# Designing a nanobody against a DUF721 domain-containing protein

The target is a DUF721 domain-containing protein from unclassified Ignavibacteriota.

Target sequence: MALDREPQDINSLFDSMPNKFNLAEKRIIVDLRNNIKEIISESFSKSVVIYDLKNGKLILKVSNPVWKTEIQLRKEQIVEKFNAYLGANIIKNIVLH

Starting nanobody, numbered sequentially: QVQLVESGGGSVQPGESLRLSCQASGRLSGLVSVAWYRQAPGKQRELVARIGLSGITEYGDSAWGRFTISRDNTRNTVYLQMTSLNVEDTAVYYCNGQSLSNSIYEGVQNYWGRGTQVTVSS

This is the structural model for those sequences.
């Protein structure tokens, strides 16, 4: 599924026309939503919704207060997981809604 | 555990091409990211190219426009096609793979191959 995607250079995703910045981020959000179980595990994915991605800021909505605290403590590791999945350092920070 | 084995290195003349292969001992689909790095004598290891499960690729400055990374999960192999090689491309090329833990308490796991030598000389 994700492995069948046509490779796309990161510079081409973000350096084209301004309208394409919004489209690239929307495509990334959809991809992350579809694969969140593989990125942060199934148990956490049930309480975590990817809300938005803007200028490298990944906005998560976390419904479980205990897991919100756990994610807050491990933001750097979770950023690493998302970026490893993406194959580029697109995510710069995580914000919990 | 994943073992990565590089092949395809060798000696070529400037302007020639080489294709490097990185074969995984486990399923390649278990690695969310595969990259090629290189290290020339006396220099720091630098990113050459990376490809993620998302399909997004990233190229280092030295590789831009000349090298292409591709992924073949059927053969458990990632390729680096190098063209227009020059002397500055002489280095040991390393394959790196990353996998994700099932837990947010653990980060990304990294796997490294032993490297394959590429030498460009006239």
């Amino acid at each position: 599924m994700a492995l069948d995607r046509e490779p796309q250079d990161i510079n081409s995703l973000f350096d084209s026309m301004p309208n394409k910045f919004n489209l690239a981020e929307k495509r990334i959000i959809v991809d992350l939503r579809n694969n969140i179980k593989e990125i942060i595990s199934e148990s956490f994915s049930k309480s975590v919704v990817i809300y938005d991605l803007k200028n490298g800021k990944l906005i998560l909505k976390v419904s479980n207060p205990v897991w919100k605290t756990e994610i807050q403590l491990r933001k750097e590791q979770i950023v690493e997981k998302f970026n490893a999945y993406l194959g580029a350092n697109i995510i710069k920070n995580i914000v919990l809604h | 555990q994943v073992q990565l084995v590089e092949s395809g290195g060798g000696s070529v003349q400037p302007g020639e091409s080489l294709r490097l292969s990185c074969q995984a001992s486990g399923r390649l689909s278990g690695l969310v990211s595969v990259a090629w790095y290189r290290q020339a004598p006396g220099k720091q290891r630098e990113l050459v190219a990376r490809i993620g499960l998302s399909g997004i690729t990233e190229y280092g400055d030295s590789a831009w426009g000349r090298f292409t990374i591709s992924r073949d999960n059927t053969r458990n192999t990632v390729y680096l096609q190098m063209t227009s090689l020059n002397v500055e491309d002489t280095a040991v090329y390393y394959c790196n793979g990353q996998s994700l833990s099932n837990s947010i308490y653990e980060g990304v796991q990294n796997y490294w191959g032993r490297g394959t030598q590429v030498t460009v000389s006239s």

All structures and binding changes here are computed predictions, not observations.

## Round 1: N102L

The binder's Asn102, in CDR3, hydrogen-bonds through its backbone to target Ser41. How does leucine compare?

Result: Predicted binding is weaker, so the starting design remains the running best. Leu102 keeps a bond to Ser41 and touches target Glu38, but a backbone bond between binder Ser54 and target Tyr85 disappears. This polar spot may suit an amide better.

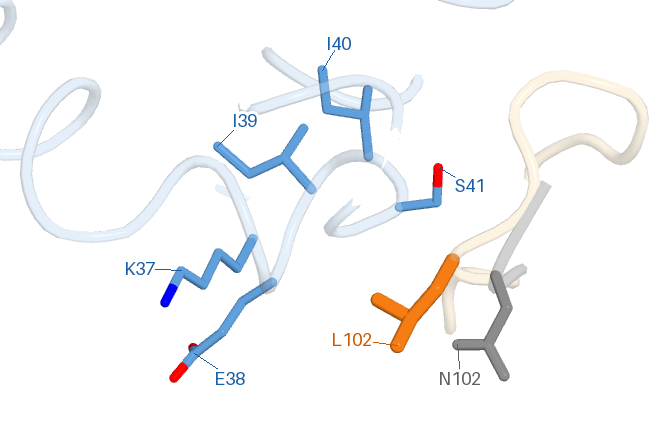
N102L near target Glu38 and Ser41, with the old side chain gray, the new one orange and target residues blue. In every panel, a dashed line is a polar contact in that particular model; the text follows the consensus of the predictions, so the two can differ.

## Round 2: S54F and V108I

Binder Ser54, in CDR2, hydrogen-bonds to target Tyr85 and Leu86, while Val108, in CDR3, rests against target Glu80 and Lys81. What happens when both grow?

Result: The variant is far less likely to bind, by the model, and is discarded. It has no reliable pose, so contacts cannot show which change is responsible.

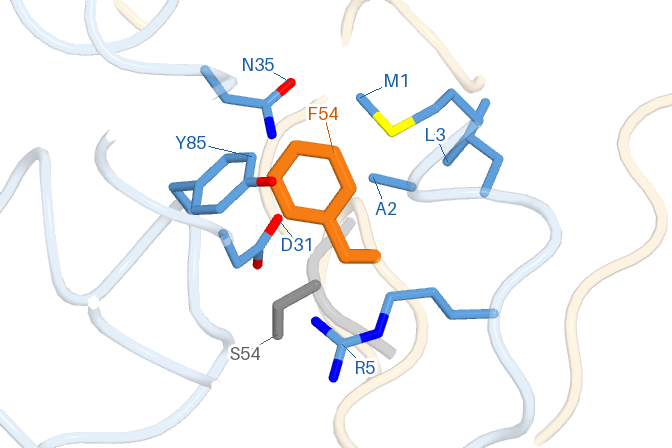
S54F, overlaid on the earlier pose, near target Asp31 and Tyr85.

## Round 3: L53K and E106D

Binder Leu53, in CDR2, touches target Leu3 and Tyr85. Glu106, in CDR3, bonds through its backbone to target Lys81. How do lysine and aspartate fare?

Result: Predicted affinity rises, and both changes enter the running best. Lys53 forms a salt bridge with target Glu38, and Asp106 adds a backbone bond to target Gln77. Either could explain the gain.

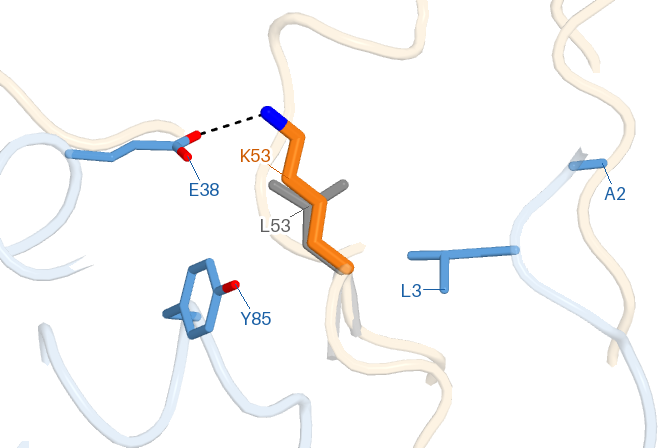
L53K near target Leu3, Glu38 and Tyr85.

## Round 4: G52K and G107A

Binder Gly52, in CDR2, grazes target residues Tyr85 to Gly87, and Gly107, in CDR3, grazes target Gln77 and Lys81. What do side chains do here?

Result: The modelled interaction gets weaker, and both glycines stay. Lys52 meets target Gly87 and Ala107 meets target Glu80 and Lys81, but the binder shifts and loses its Lys53 salt bridge. Added bulk at either site may displace it.

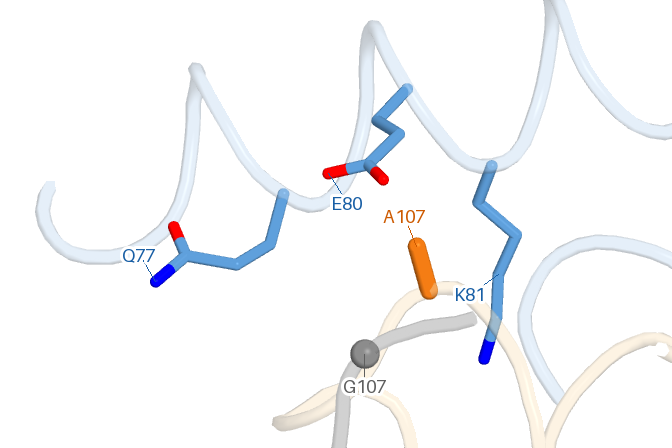
G107A near target Gln77, Glu80 and Lys81.

## Round 5: L100F

Binder Leu100, in CDR3, lies against target Ile39 and Lys81. How does an aromatic ring compare?

Result: The change is predicted to be advantageous and joins the running best. Phe100 keeps both contacts and reaches target Ala84, probably covering more nonpolar surface. Binder Asn102 gains contacts with target Lys37 and Glu38. The Lys53 salt bridge disappears, so it seems dispensable.

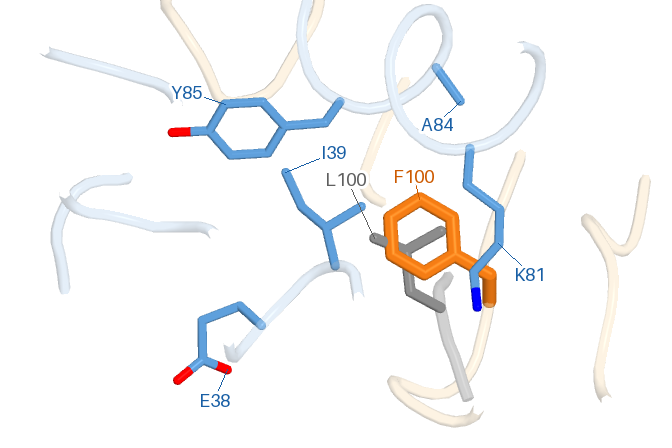
L100F among target Ile39, Lys81 and Ala84.

## Round 6: I56T

Binder Ile56, in CDR2, nestles among target Ile10, Ile28, Leu86 and Ile90. What does threonine do there?

Result: Predicted affinity falls, so isoleucine stays. Thr56 only brushes target Leu86 and Gly87, and binder Ser54 loses hydrogen bonds. Smaller and more polar, threonine probably leaves this hydrophobic patch underfilled.

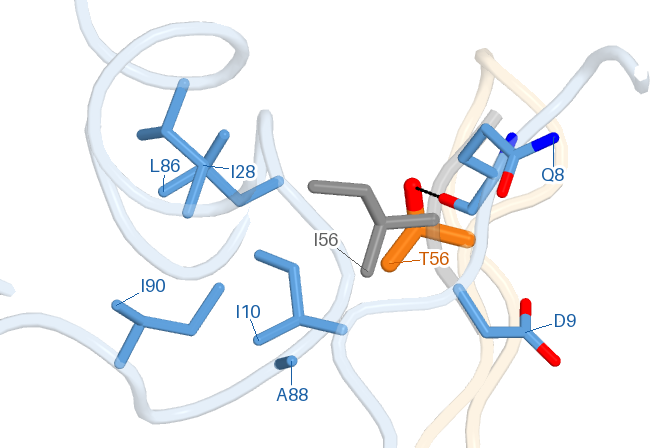
I56T near target Ile10, Ile28, Leu86 and Ile90.

## Round 7: G107S

Binder Gly107 now only skims target Gln77. Does serine make a difference?

Result: The change is predicted to be tolerated, with about the same outcome, and is not kept. Ser107 also just skims Gln77, so it seems to add little.

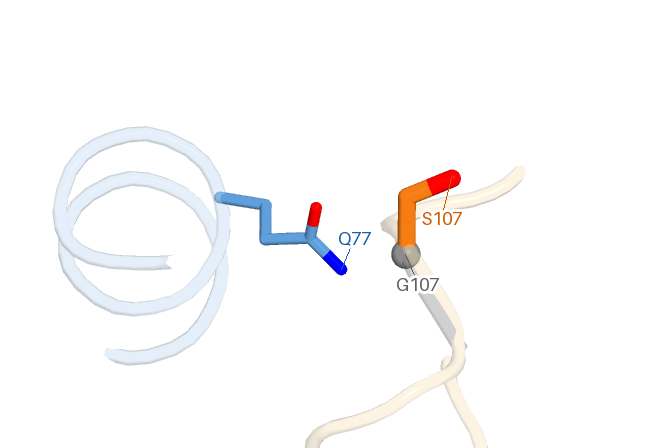
G107S beside target Gln77.

## Round 8: S54D

Binder Ser54 hydrogen-bonds to target Arg5, Tyr85 and Leu86. What follows from a negative charge here?

Result: Predicted binding is much weaker, and the change is dropped. With no dependable pose the cause is uncertain, though repulsion from the nearby target Asp31 is plausible.

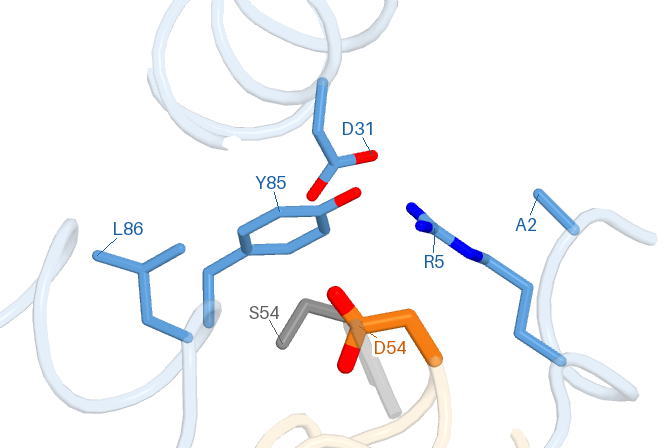
S54D, overlaid on the earlier pose, near target Arg5, Asp31 and Tyr85.

## Round 9: S54Y and S103G

Binder Ser54 sits against target Tyr85 and Leu86, and Ser103, in CDR3, bonds through its backbone to target Lys81. How do tyrosine and glycine compare?

Result: The pair is predicted to be severely damaging and is set aside. Tyr54 hydrogen-bonds to target Asp31, but the pose moves, binder Lys53 loses its backbone bond to Tyr85, and Gly103 holds no lasting contact. Either ring bulk or a looser loop could be responsible.

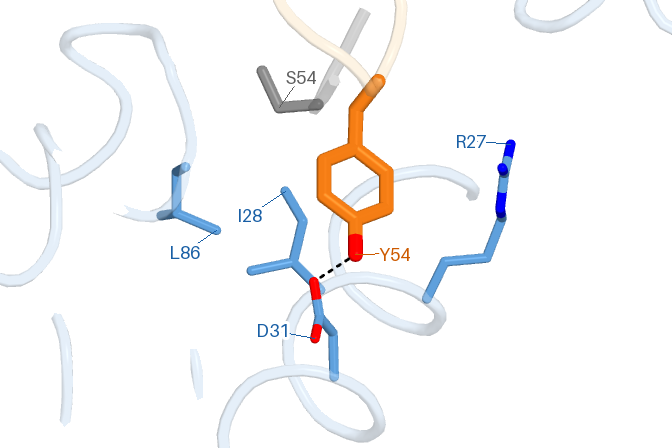
S54Y, with the old binder overlaid on the new pose, near target Arg27, Ile28, Asp31 and Leu86.

## Round 10: G52S and I56L

Binder Gly52 lightly touches target residues Ala84 to Gly87, and Ile56 occupies the patch around target Ile10 and Leu86. What do two modest changes do?

Result: The variant is less likely to bind, by the model, and neither change is kept. Ser52 makes little contact, Leu56 touches only target Gln8 and Ile10, and CDR2 loses backbone bonds to target Tyr85. Shape may matter at either position.

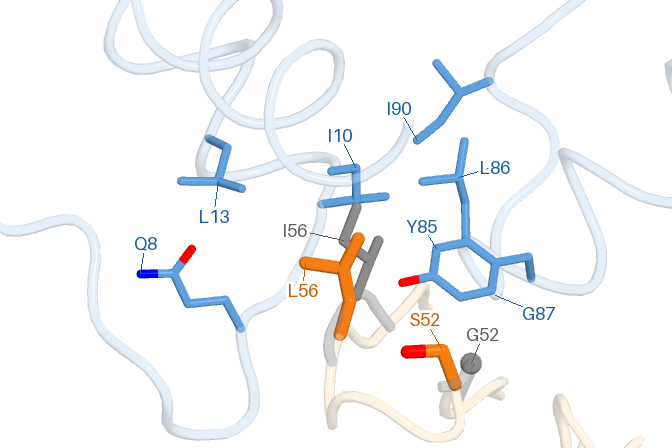
I56L and G52S near target Ile10, Tyr85 and Leu86.

## Round 11: T57Y and S101Y

Binder Thr57, in CDR2, hydrogen-bonds to the backbone of target Gln8, Asp9 and Ile10. Ser101, in CDR3, bonds through its backbone to target Lys81. How do two tyrosines fare?

Result: The modelled interaction weakens, leaving the running best unchanged. Tyr101 keeps its bond, but Tyr57 makes no stable contact. The lost backbone pairing is a likely cause, though neither change is tested alone.

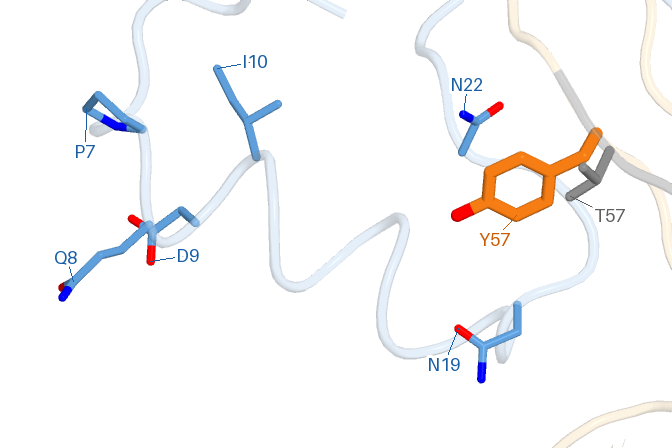
T57Y near target Gln8, Asp9 and Ile10.

## Round 12: F100E

Binder Phe100 covers target Ile39, Lys81 and Ala84. What does glutamate offer beside that lysine?

Result: Predicted affinity drops, so phenylalanine stays. Glu100 forms a salt bridge with Lys81 but leaves Ile39 and Ala84. Nonpolar coverage appears to be worth more than the charge pair.

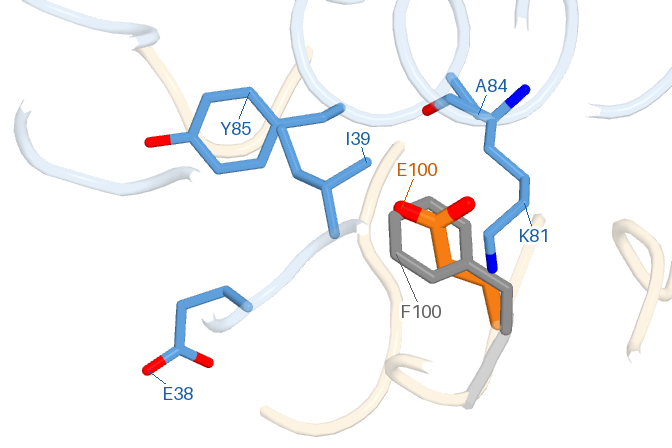
F100E among target Ile39, Lys81 and Ala84.

## Round 13: E58W

Binder Glu58, in CDR2, touches target Ile10 and Ala88. How does tryptophan compare?

Result: The change is predicted to be damaging and is left out. Trp58 keeps Ala88 but loses Ile10, suggesting that the large ring fits poorly.

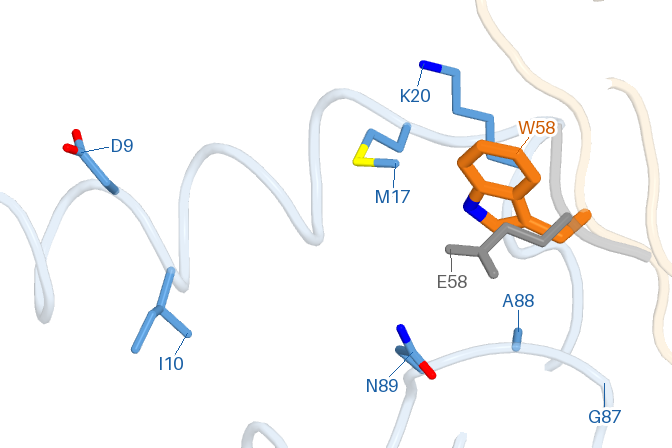
E58W near target Ile10 and Ala88.

## Round 14: I104Q

Binder Ile104, in CDR3, sits against target Ile40, Phe44, Glu70 and Ile78. What happens with polar glutamine?

Result: Predicted binding is about the same, and the running best keeps isoleucine. Gln104 still touches Phe44 and hydrogen-bonds to target Ser41 and Ser43, which may offset the lost packing.

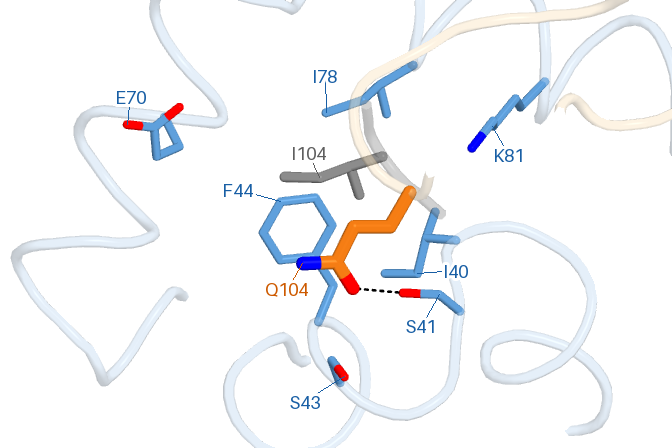
I104Q near target Ser41, Ser43 and Phe44.

## Round 15: S54H and N102Q

Binder Ser54 bonds to target Arg5, Tyr85 and Leu86, while Asn102 bonds to target Lys37 and Ser41. How do histidine and glutamine fare?

Result: Predicted affinity falls sharply, and both changes are dropped. His54 hydrogen-bonds to Tyr85, but binder Lys53 loses its hold there. Gln102 touches target Ile40 and Ser41 without the old hydrogen bonds. Losses in both loops may contribute.

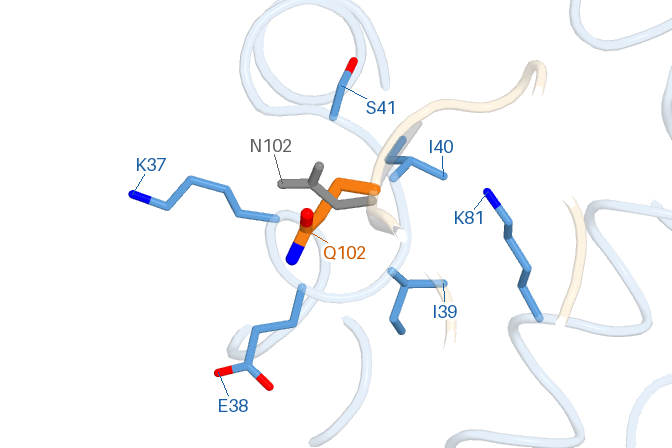
N102Q near target Lys37, Ile40 and Ser41.

## Round 16: S54L and E58D

Binder Ser54 lies against target Tyr85 and Leu86, and Glu58 against target Ile10 and Ala88. What do leucine and aspartate do?

Result: The modelled interaction gets stronger, and both changes enter the running best. Leu54 gives up serine's hydrogen bonds and rests against target Asp31 and Tyr85, while Asp58 keeps both contacts. Binder Gln98 and Phe100 newly reach target Ala84 and Tyr85, respectively. Leucine may fit where rings do not, but the credit belongs to the pair.

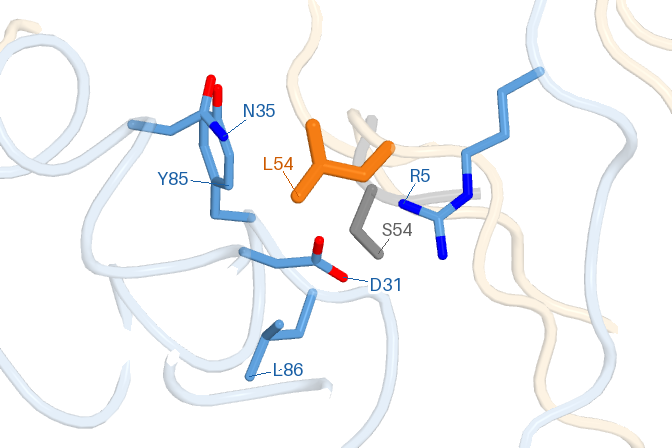
S54L near target Asp31, Tyr85 and Leu86.

## The overall best

The round 16 design carries L53K, S54L, E58D, L100F and E106D. Its modelled interface is confident, and it is predicted to bind far more strongly than the starting design.

Final sequence: QVQLVESGGGSVQPGESLRLSCQASGRLSGLVSVAWYRQAPGKQRELVARIGKLGITDYGDSAWGRFTISRDNTRNTVYLQMTSLNVEDTAVYYCNGQSFSNSIYDGVQNYWGRGTQVTVSS

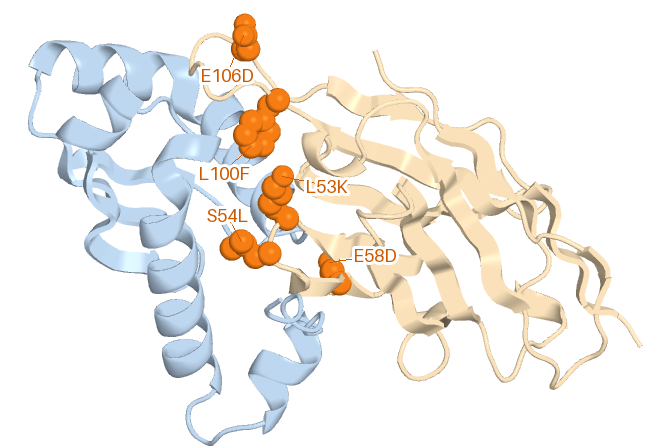
The final complex, with the target pale blue, the binder pale orange and changed side chains as orange spheres.

## What this target wants from a binder

The predictions favor nonpolar packing framed by backbone hydrogen bonds. In CDR2, binder Gly55 and Thr57 pair with target residues Gln8 to Ile10, Lys53 bonds to the backbone of target Tyr85, and Ile56 covers target Ile10 and Leu86. Leucine at binder position 54 is favored together with aspartate at 58.

In CDR3, the predictions favor aromatic Phe100 over target Ile39, Lys81, Ala84 and Tyr85, and Asn102 beside target Lys37 and Ser41. The backbones of binder Ser101, Ser103 and Asp106 hold target Lys81. Binder position 104 accepts isoleucine or glutamine, and 107 glycine or serine.

On the binder, the predictions argue against aspartate at 54, threonine at 56, tryptophan at 58, glutamate at 100 and leucine at 102. Rings at 54, tyrosine at 57 and side chains at 52 also look unfavorable, though each appears only alongside another change.